# Editing a nanobody against a DsrE family protein

The target is a DsrE family protein from a Nitrospirota bacterium.

Target sequence: MAAYLILISSAPDTKNFNRVFYTAGSLREDKNDVSLFFIQDGVRAAIDSDWPTKRELDKLINSGVKCYALDEDLRLRGFEKSILLSEIIPAGYNELVELMAAEGVSTLGAF

Starting nanobody, numbered sequentially along its chain: QVQLQESGGGLVQPGGSLRLSCAASGTTIRNNILGWYRQAPGKERELVASIFPSGSTNYAESVEGRFTISRDNVKNTLYLQMNSLKPEDTAMYYCRDYDTKSWGQGTQVTVSS

Folding the sequences together gives this model.
């Protein structure tokens, strides 16, 4: 069992964004710990539940995947943290660095 | 079984203060990411504040500077100190443990003159 942090910078329902479901799903099937960290345009996934493949993200979350969204990128796009979907964890750069630097963690991305 | 129990809500006048508590059992909160949410009647539940194991905190813009999230790892309890309360802070307040995906049952805060 290993731990993976997947960085996602593309918006929901783009080709790169949707590739996350395959990668994260395969890692979860192998019983690895998986976290998704939304940055740049990817933070739109943290505030909007009305996009076609949201169900695939929900399946990952239900399987134990943690989802984070970068505070700075939310702020830069005019999104208030108060409107985050309840499953999404707001986090700053310090938390991102701590997650990336944690022992046994491999970082993949950006998608 | 993880249980989160909120307390400390009540009726308070504008400008007043309350301290909410969330006692956890069935988990040790020391290494967990925790949060406070609130829900006013007819509105969606919204994030108020969150705290990481490192002590790093995040606040909704509407409460920043007035509310303080903290935890006591010895008492296994999460706190929300609410100062300078406004009528728009009126809501049911919920404790959230992100690691266990647990919610408390809520405590009512009402701010009215």
């Amino acid at each position: 069992m290993a731990a993976y942090l997947i960085l996602i910078s593309s918006a929901p329902d783009t080709k790169n964004f949707n590739r996350v479901f395959y990668t994260a799903g395969s890692l979860r099937e192998d019983k690895n710990d998986v976290s998704l960290f939304f940055i740049q345009d990817g933070v739109r996934a943290a505030i909007d539940s009305d996009w076609p493949t949201k169900r695939e993200l929900d399946k990952l979350i239900n399987s134990g995947v943690k989802c984070y969204a970068l505070d700075e990128d939310l702020r830069l796009r005019g999104f208030e943290k108060s409107i985050l979907l309840s499953e999404i964890i707001p986090a700053g750069y310090n938390e991102l660095v701590e997650l990336m630097a944690a022992e046994g963690v491999s970082t993949l991305g950006a998608f | 079984q993880v249980q989160l129990q909120e307390s400390g809500g009540g009726l308070v006048q504008p400008g007043g203060s309350l301290r909410l508590s969330c006692a956890a059992s069935g988990t040790t909160i020391r290494n967990n990411i925790l949060g406070w949410y609130r829900q006013a009647p007819g509105k969606e539940r919204e994030l108020v504040a969150s705290i990481f194991p490192s002590g790093s905190t995040n606040y909704a813009e509407s409460v920043e500077g007035r509310f303080t999230i903290s935890r006591d790892n010895v008492k296994n309890t999460l706190y929300l100190q609410m100062n300078s309360l406004k009528p728009e802070d009126t809501a049911m307040y919920y404790c959230r443990d992100y690691d266990t995906k647990s919610w408390g049952q809520g405590t009512q805060v009402t701010v009215s003159s």

All structures and outcomes here are computed, so they describe predicted interface quality that no experiment has checked.

## Trial 1: Binder position 96

Suppose the binder has glutamate in place of Arg96. Is it predicted to become a poorer binder than the parent sequence, the best design so far?

Yes, a much poorer one in the prediction. Arg96, in CDR3, only grazes the target's Ser86 and Glu87, yet the variant cannot be placed reliably on the target. Turning a positive charge negative beside Glu87 may introduce repulsion. Arg96 stays.

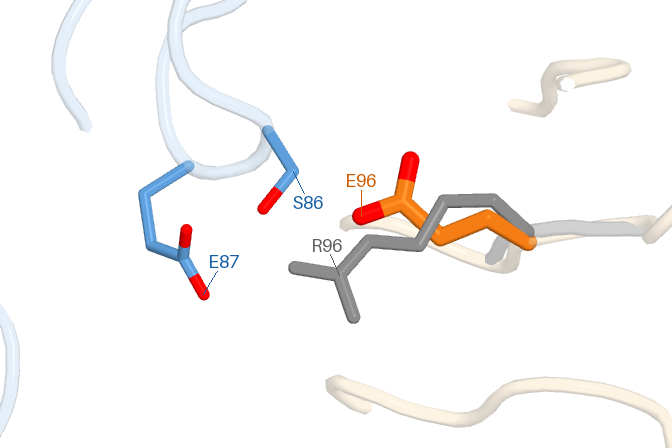
Glutamate in place of Arg96 is laid onto the parent's pose, with the old side chain gray, the new one orange and the target's Ser86 and Glu87 blue. The close-ups each come from a single predicted structure, whose polar contacts are dashed; a bond that most other predictions lack is treated as absent in the text.

## Trial 2: Binder position 56

Were the binder to carry tyrosine in place of Ser56, how would it fare relative to the parent sequence?

Likely far worse, according to the model. Ser56, in CDR2, hydrogen bonds to Glu95 on a target helix, while the variant has no trustworthy pose. Tyrosine also has a hydroxyl, but its ring probably holds that group too far out to make the same bond. Ser56 is kept.

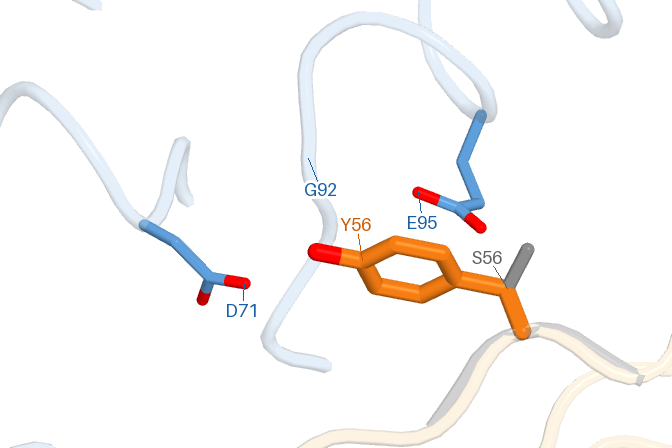
Tyrosine in place of Ser56 is laid onto the parent's pose near the target's Asp71, Gly92 and Glu95.

## Trial 3: Binder position 58

Is the version with tryptophan in place of Asn58 predicted to be a better binder than the parent sequence?

Yes, it is the better binder in the prediction. Asn58, in CDR2, rests against the target's Pro90 and hydrogen bonds to its backbone. Tryptophan gives up that bond but spreads across the target's Asp71, Leu84 and Pro90, and hydrogen bonds to Asp71.

A broad ring with its own NH donor seems to suit this partly nonpolar, partly acidic patch. The gain comes even though the binder's Lys101 loses its bond to the backbone of the target's Ile61, and the binder's Trp103 leaves the target's Ser86. Trp58 joins the parent sequence.

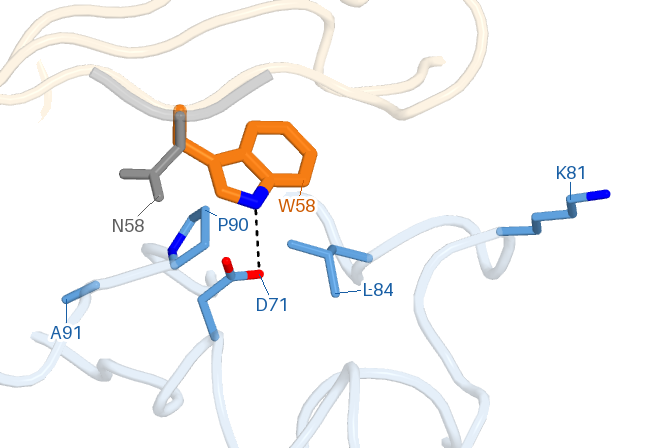
Tryptophan in place of Asn58 is shown with the target's Asp71, Leu84 and Pro90.

## Trial 4: Binder position 50

Does aspartate in place of Ser50 give the target a stronger predicted partner than the parent sequence?

No, a weaker one is expected. Ser50, in CDR2, just brushes the target's Pro90, and aspartate comes only lightly against Pro90 and neighbouring Ile89. These nonpolar strand residues offer a carboxylate no charged partner, so shielding it from water may cost more than it returns. The edit is dropped.

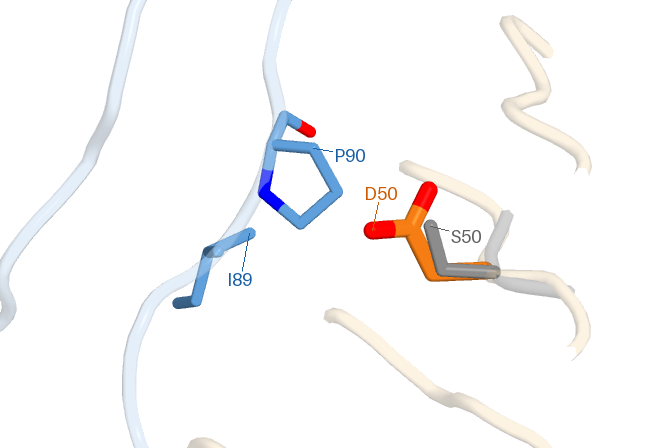
Aspartate in place of Ser50 is shown with the target's Ile89 and Pro90.

## Trial 5: Binder position 50

Suppose the binder has tyrosine in place of Ser50. Does its predicted binding suffer?

Yes, the computed result is far poorer. Tyrosine does more locally than serine, lying against the target's Ile89 and Pro90 and hydrogen bonding to the Pro90 backbone. The binder's Tyr98 also gains contact with the target's Lys66 and bonds to the backbone of its Cys67 and Glu87.

However, the binder's Ile33 and Phe52 both lose the target's Ile89, and Phe52 loses its Ala91 too. The ring appears to displace existing nonpolar packing, which the new contacts do not make up for. The parent is unchanged.

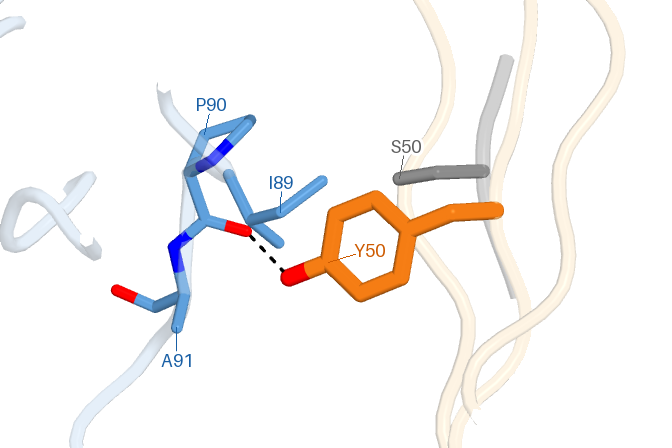
Tyrosine in place of Ser50 is shown with the target's Ile89, Pro90 and Ala91.

## Trial 6: Binder position 52

With tyrosine in place of Phe52, how would the binder compare with the parent sequence?

It is predicted to do far worse. Phe52, in CDR2, nestles among the target's Tyr68, Ile89, Ala91 and Glu95. Adding just a hydroxyl leaves the model unable to settle on a binding arrangement, perhaps because this largely nonpolar site has no room for a polar tip. Phe52 stays.

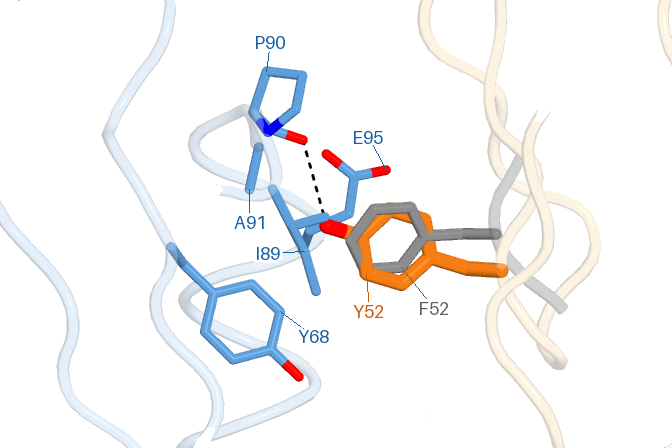
Tyrosine in place of Phe52 is shown with the target's Tyr68, Ile89, Ala91 and Glu95.

## Trial 7: Binder position 54

Is the version with glycine in place of Ser54 expected to bind better than the parent sequence?

No, the two are predicted to be on par. Ser54, in CDR2, only skims the target's Glu95 and Glu98, and glycine makes no consistent contact. The serine side chain apparently contributes little, and the parent remains as it is.

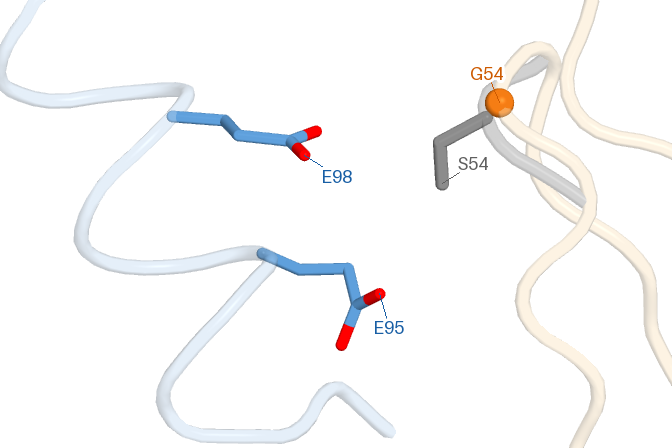
Glycine in place of Ser54 is shown with the target's Glu95 and Glu98.

## Trial 8: Binder position 56

Does isoleucine in place of Ser56 make a stronger modelled partner for the target than the parent sequence?

No, it is modelled as a weaker one. Isoleucine leans on the target's Glu95 but cannot donate serine's hydrogen bond. The binder's Phe52 also loses the target's Ala91, although its Arg96 gains a bond to the backbone of the target's Ser86. Together with the tyrosine result, this suggests that position 56 needs a small donor. Ser56 is retained.

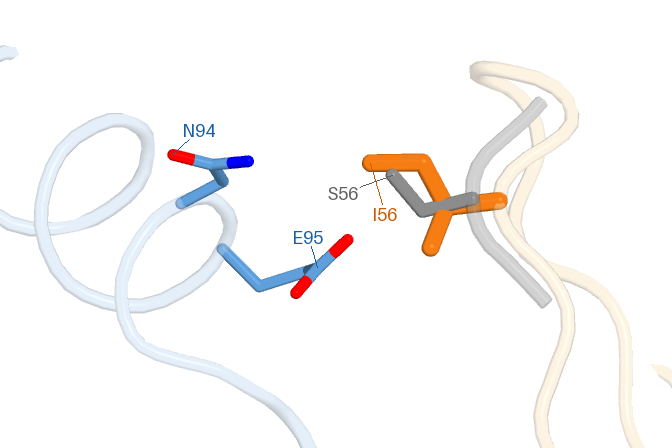
Isoleucine in place of Ser56 is shown with the target's Asn94 and Glu95.

## Trial 9: Binder position 58

Suppose the binder has lysine in place of Trp58. Is it predicted to be poorer than the parent sequence?

Yes, far poorer in the prediction. Lysine forms salt bridges with the target's Asp71 and Glu95 and touches its Ala91, while the binder's Ser54 gains a hydrogen bond to the target's Glu98. Tryptophan's cover over the target's Leu84 and Pro90 is gone, however. Charge pairing seems a poor substitute for that broad packing, and Trp58 stays.

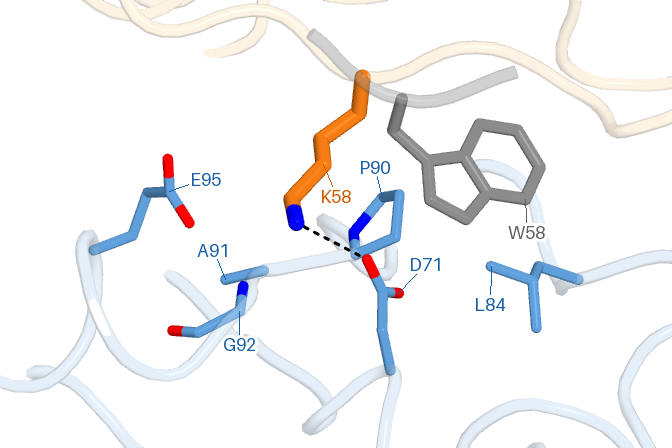
Lysine in place of Trp58 is shown with the target's Asp71, Leu84, Pro90, Ala91 and Glu95.

## Trial 10: Binder position 50

Were the binder to carry valine in place of Ser50, how would it fare against the parent sequence?

Likely better, the model indicates. Valine turns serine's faint touch on the target's Pro90 into real packing, although the binder's Phe52 loses contact with the target's Tyr68. A compact nonpolar group plausibly fills the space without aspartate's charge or tyrosine's bulk. Val50 is carried forward alongside Trp58.

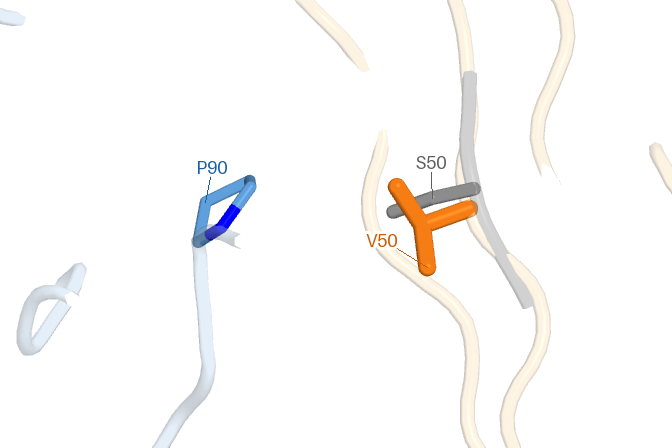
Valine in place of Ser50 is shown with the target's Pro90.

## Trial 11: Binder position 99

Is the version with glutamine in place of Asp99 a better predicted binder than the parent sequence?

No, it is predicted to be poorer. Asp99, in CDR3, forms a salt bridge with Lys66 on a target strand. Neutral glutamine finds no lasting contact, which suggests that the negative charge is what makes this position useful. Asp99 is kept.

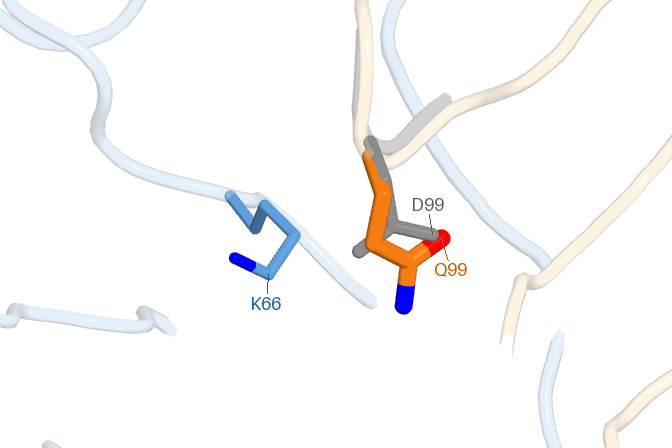
Glutamine in place of Asp99 is shown with the target's Lys66.

## Trial 12: Binder position 33

Does methionine in place of Ile33 give the target a stronger partner than the parent sequence in the model?

No, a weaker one is predicted. Ile33, in CDR1, sits against the target's Tyr68 and Ile89, and so does methionine, so the local contacts do not explain the drop. Elsewhere, the binder's Val50 loses the target's Pro90, and its Glu61 is no longer close to the like charge of the target's Glu80. The lost packing may matter more than the relieved repulsion. Ile33 stays.

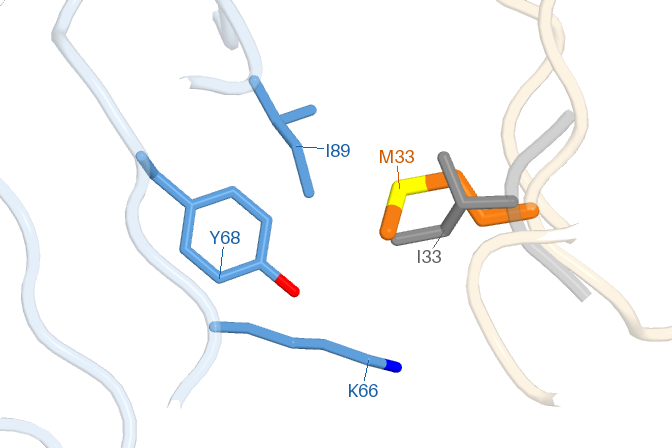
Methionine in place of Ile33 is shown with the target's Lys66, Tyr68 and Ile89.

## Trial 13: Binder position 33

Suppose the binder has glutamate in place of Ile33. Does it become a poorer predicted binder?

No, it is computed to be about as good as before. Glutamate gives up the target's Ile89 but stays against its Tyr68, hydrogen bonds to that residue and forms a salt bridge with its Lys66. With polar partners in reach, the new bonds seem to balance the lost packing. The parent keeps Ile33.

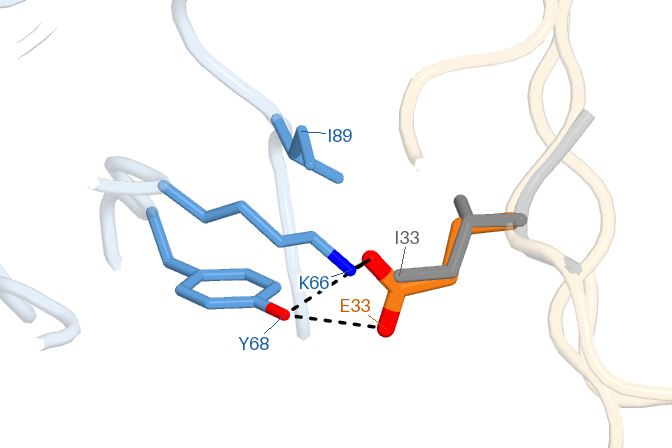
Glutamate in place of Ile33 is shown with the target's Lys66, Tyr68 and Ile89.

## Trial 14: Binder position 33

With tryptophan in place of Ile33, how would the binder fare relative to the parent sequence?

The prediction is much worse. Tryptophan keeps the target's Tyr68 and Ile89 and extends to its Ala91, Glu95 and Leu99. Meanwhile the binder's Phe52 loses the target's Ile89, and Ser56 loses its bond to the target's Glu95. The large ring probably intrudes on surface that CDR2 already uses well. The edit is discarded.

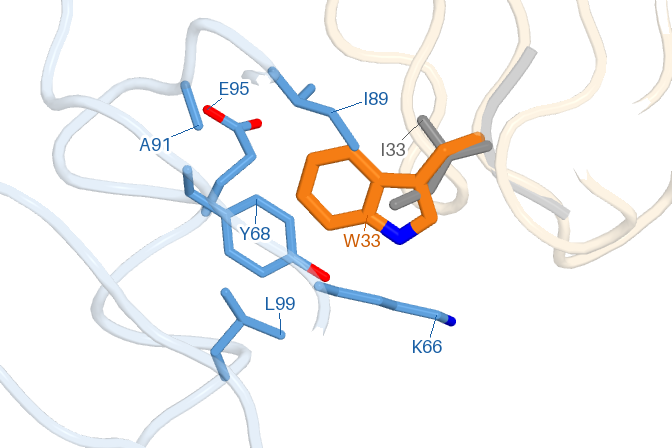
Tryptophan in place of Ile33 is shown with the target's Tyr68, Ile89, Ala91, Glu95 and Leu99.

## Trial 15: Binder position 58

Now that the parent sequence contains Val50, is the version with lysine in place of Trp58 predicted to be the better binder?

No, it is again far poorer in the model. This time no dependable pose emerges to compare with tryptophan's hold on the target's Asp71, Leu84 and Pro90. Val50 does not appear to make up for the missing ring, and Trp58 remains.

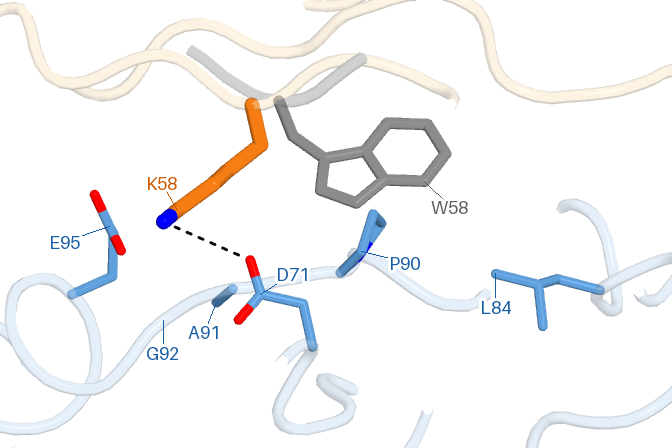
Lysine in place of Trp58 is shown near the target's Asp71, Leu84, Pro90 and Glu95.

## Trial 16: Binder position 59

Does tryptophan in place of Tyr59 give the target a stronger predicted partner than the parent sequence?

No, an equivalent one is expected. At this CDR2 position, either ring makes only glancing contact with the target's Arg75. The side chain seems too peripheral for extra size to count, and Tyr59 stays.

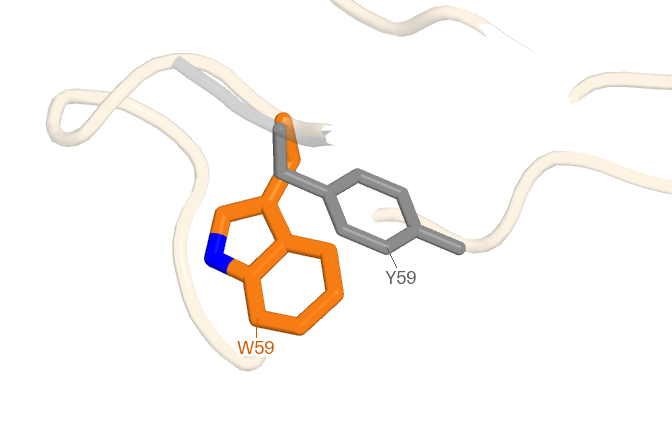
Tryptophan in place of Tyr59 is shown with no target residue close enough to draw.

## Trial 17: Binder position 54

Suppose the binder has threonine in place of Ser54. Is its predicted binding any poorer?

No, it is modelled as about equally good. Threonine, like serine, just brushes the target's Glu95 and Glu98. As with glycine, a small neutral residue appears to change little here. The parent keeps Ser54.

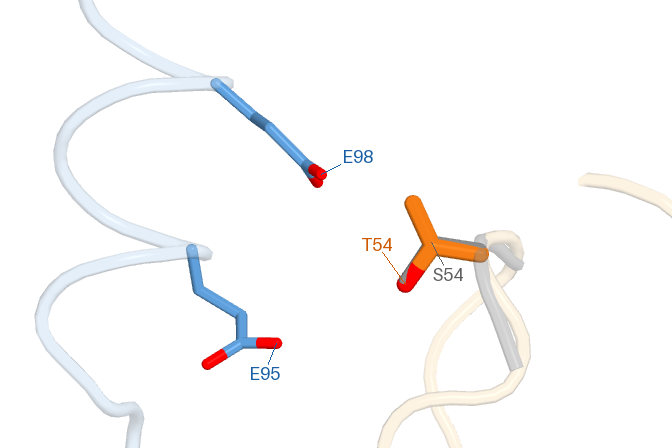
Threonine in place of Ser54 is shown with the target's Glu95 and Glu98.

## Trial 18: Binder position 58

Were the binder to carry tyrosine in place of Trp58, how would it compare with the parent sequence?

Likely far worse, by the prediction. Tyrosine still lies against the target's Asp71 and Pro90, but it misses Leu84 and makes no hydrogen bond to Asp71. An aromatic ring alone seems insufficient, though the effects of lost reach and lost bonding cannot be separated. Trp58 is retained.

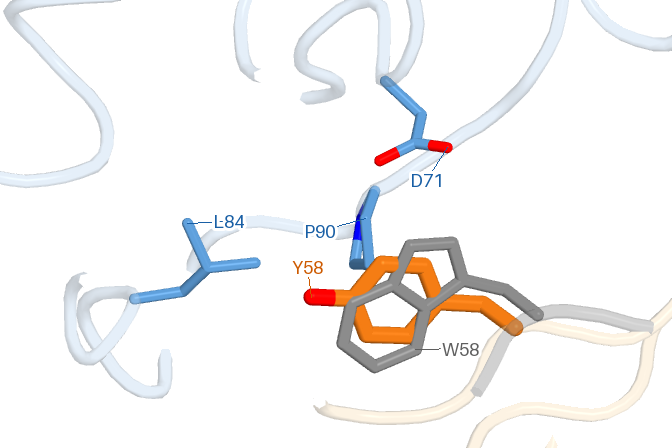
Tyrosine in place of Trp58 is shown with the target's Asp71, Leu84 and Pro90.

## Trial 19: Binder position 54

Is the version with aspartate in place of Ser54 expected to be a better binder than the parent sequence?

No, it is predicted to be far poorer. Serine hardly meets the target's Glu95 and Glu98, yet aspartate leaves no credible binding pose. Since glycine and threonine are tolerated, repulsion from these glutamates is the likely cause. Ser54 stays.

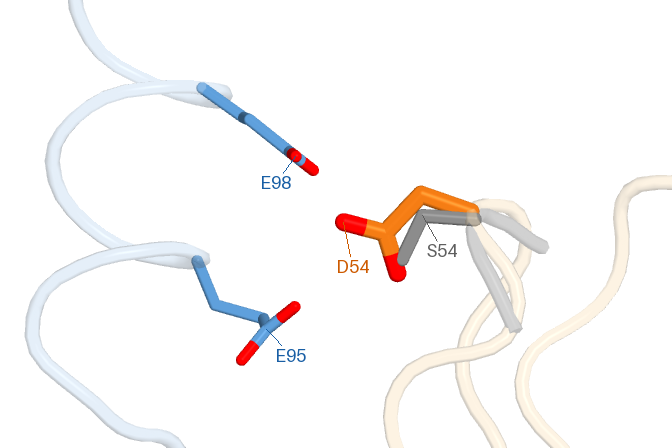
Aspartate in place of Ser54 is laid onto the parent's pose near the target's Glu95 and Glu98.

## The resulting design

The best design overall carries valine in place of Ser50 and tryptophan in place of Asn58. It is predicted to bind far better than the starting nanobody, with a confidently modelled interface.

Its sequence: QVQLQESGGGLVQPGGSLRLSCAASGTTIRNNILGWYRQAPGKERELVAVIFPSGSTWYAESVEGRFTISRDNVKNTLYLQMNSLKPEDTAMYYCRDYDTKSWGQGTQVTVSS

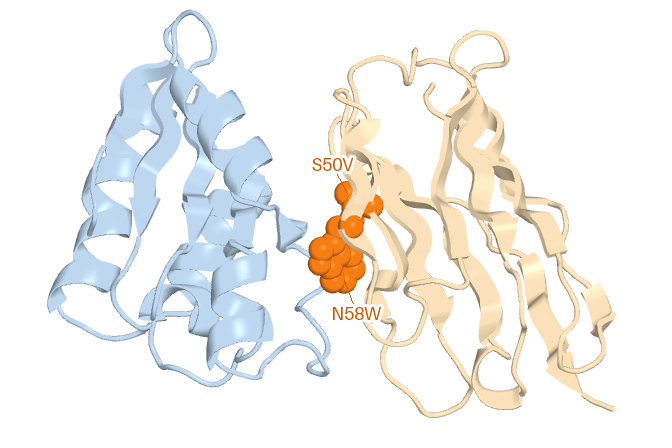
The whole final complex shows the target in pale blue, the binder in pale orange and the changed side chains, Val50 and Trp58, as orange spheres.

## What this target wants from a binder

The predictions favor well-fitted nonpolar cover over the target's Ile89, Pro90 and Ala91 strand, supplied by the binder's Ile33, Leu47, Val50, Phe52, Trp58 and Tyr98. Position 58 does best with tryptophan, which also reaches the target's Leu84 and bonds to its Asp71. Position 50 prefers a compact nonpolar residue, and position 52 prefers phenylalanine to tyrosine. Position 33 accepts isoleucine or a glutamate that pairs with the target's Lys66.

Around this core, the predictions favor a small donor at binder position 56 for the target's Glu95, an acid at 99 for its Lys66, and arginine over glutamate at 96. The framework's Tyr37 bonds to the backbone of the target's Ser86, though no trial tests its importance. Position 54 tolerates small neutral residues, and 59 takes tyrosine or tryptophan.

The predictions disfavor acids at binder positions 50, 54 and 96, large rings at 33, 50 and 56, methionine at 33, isoleucine at 56, and lysine or tyrosine at 58. Added contacts are no guarantee of a better predicted interface, especially when they displace the packing on the target's central strand.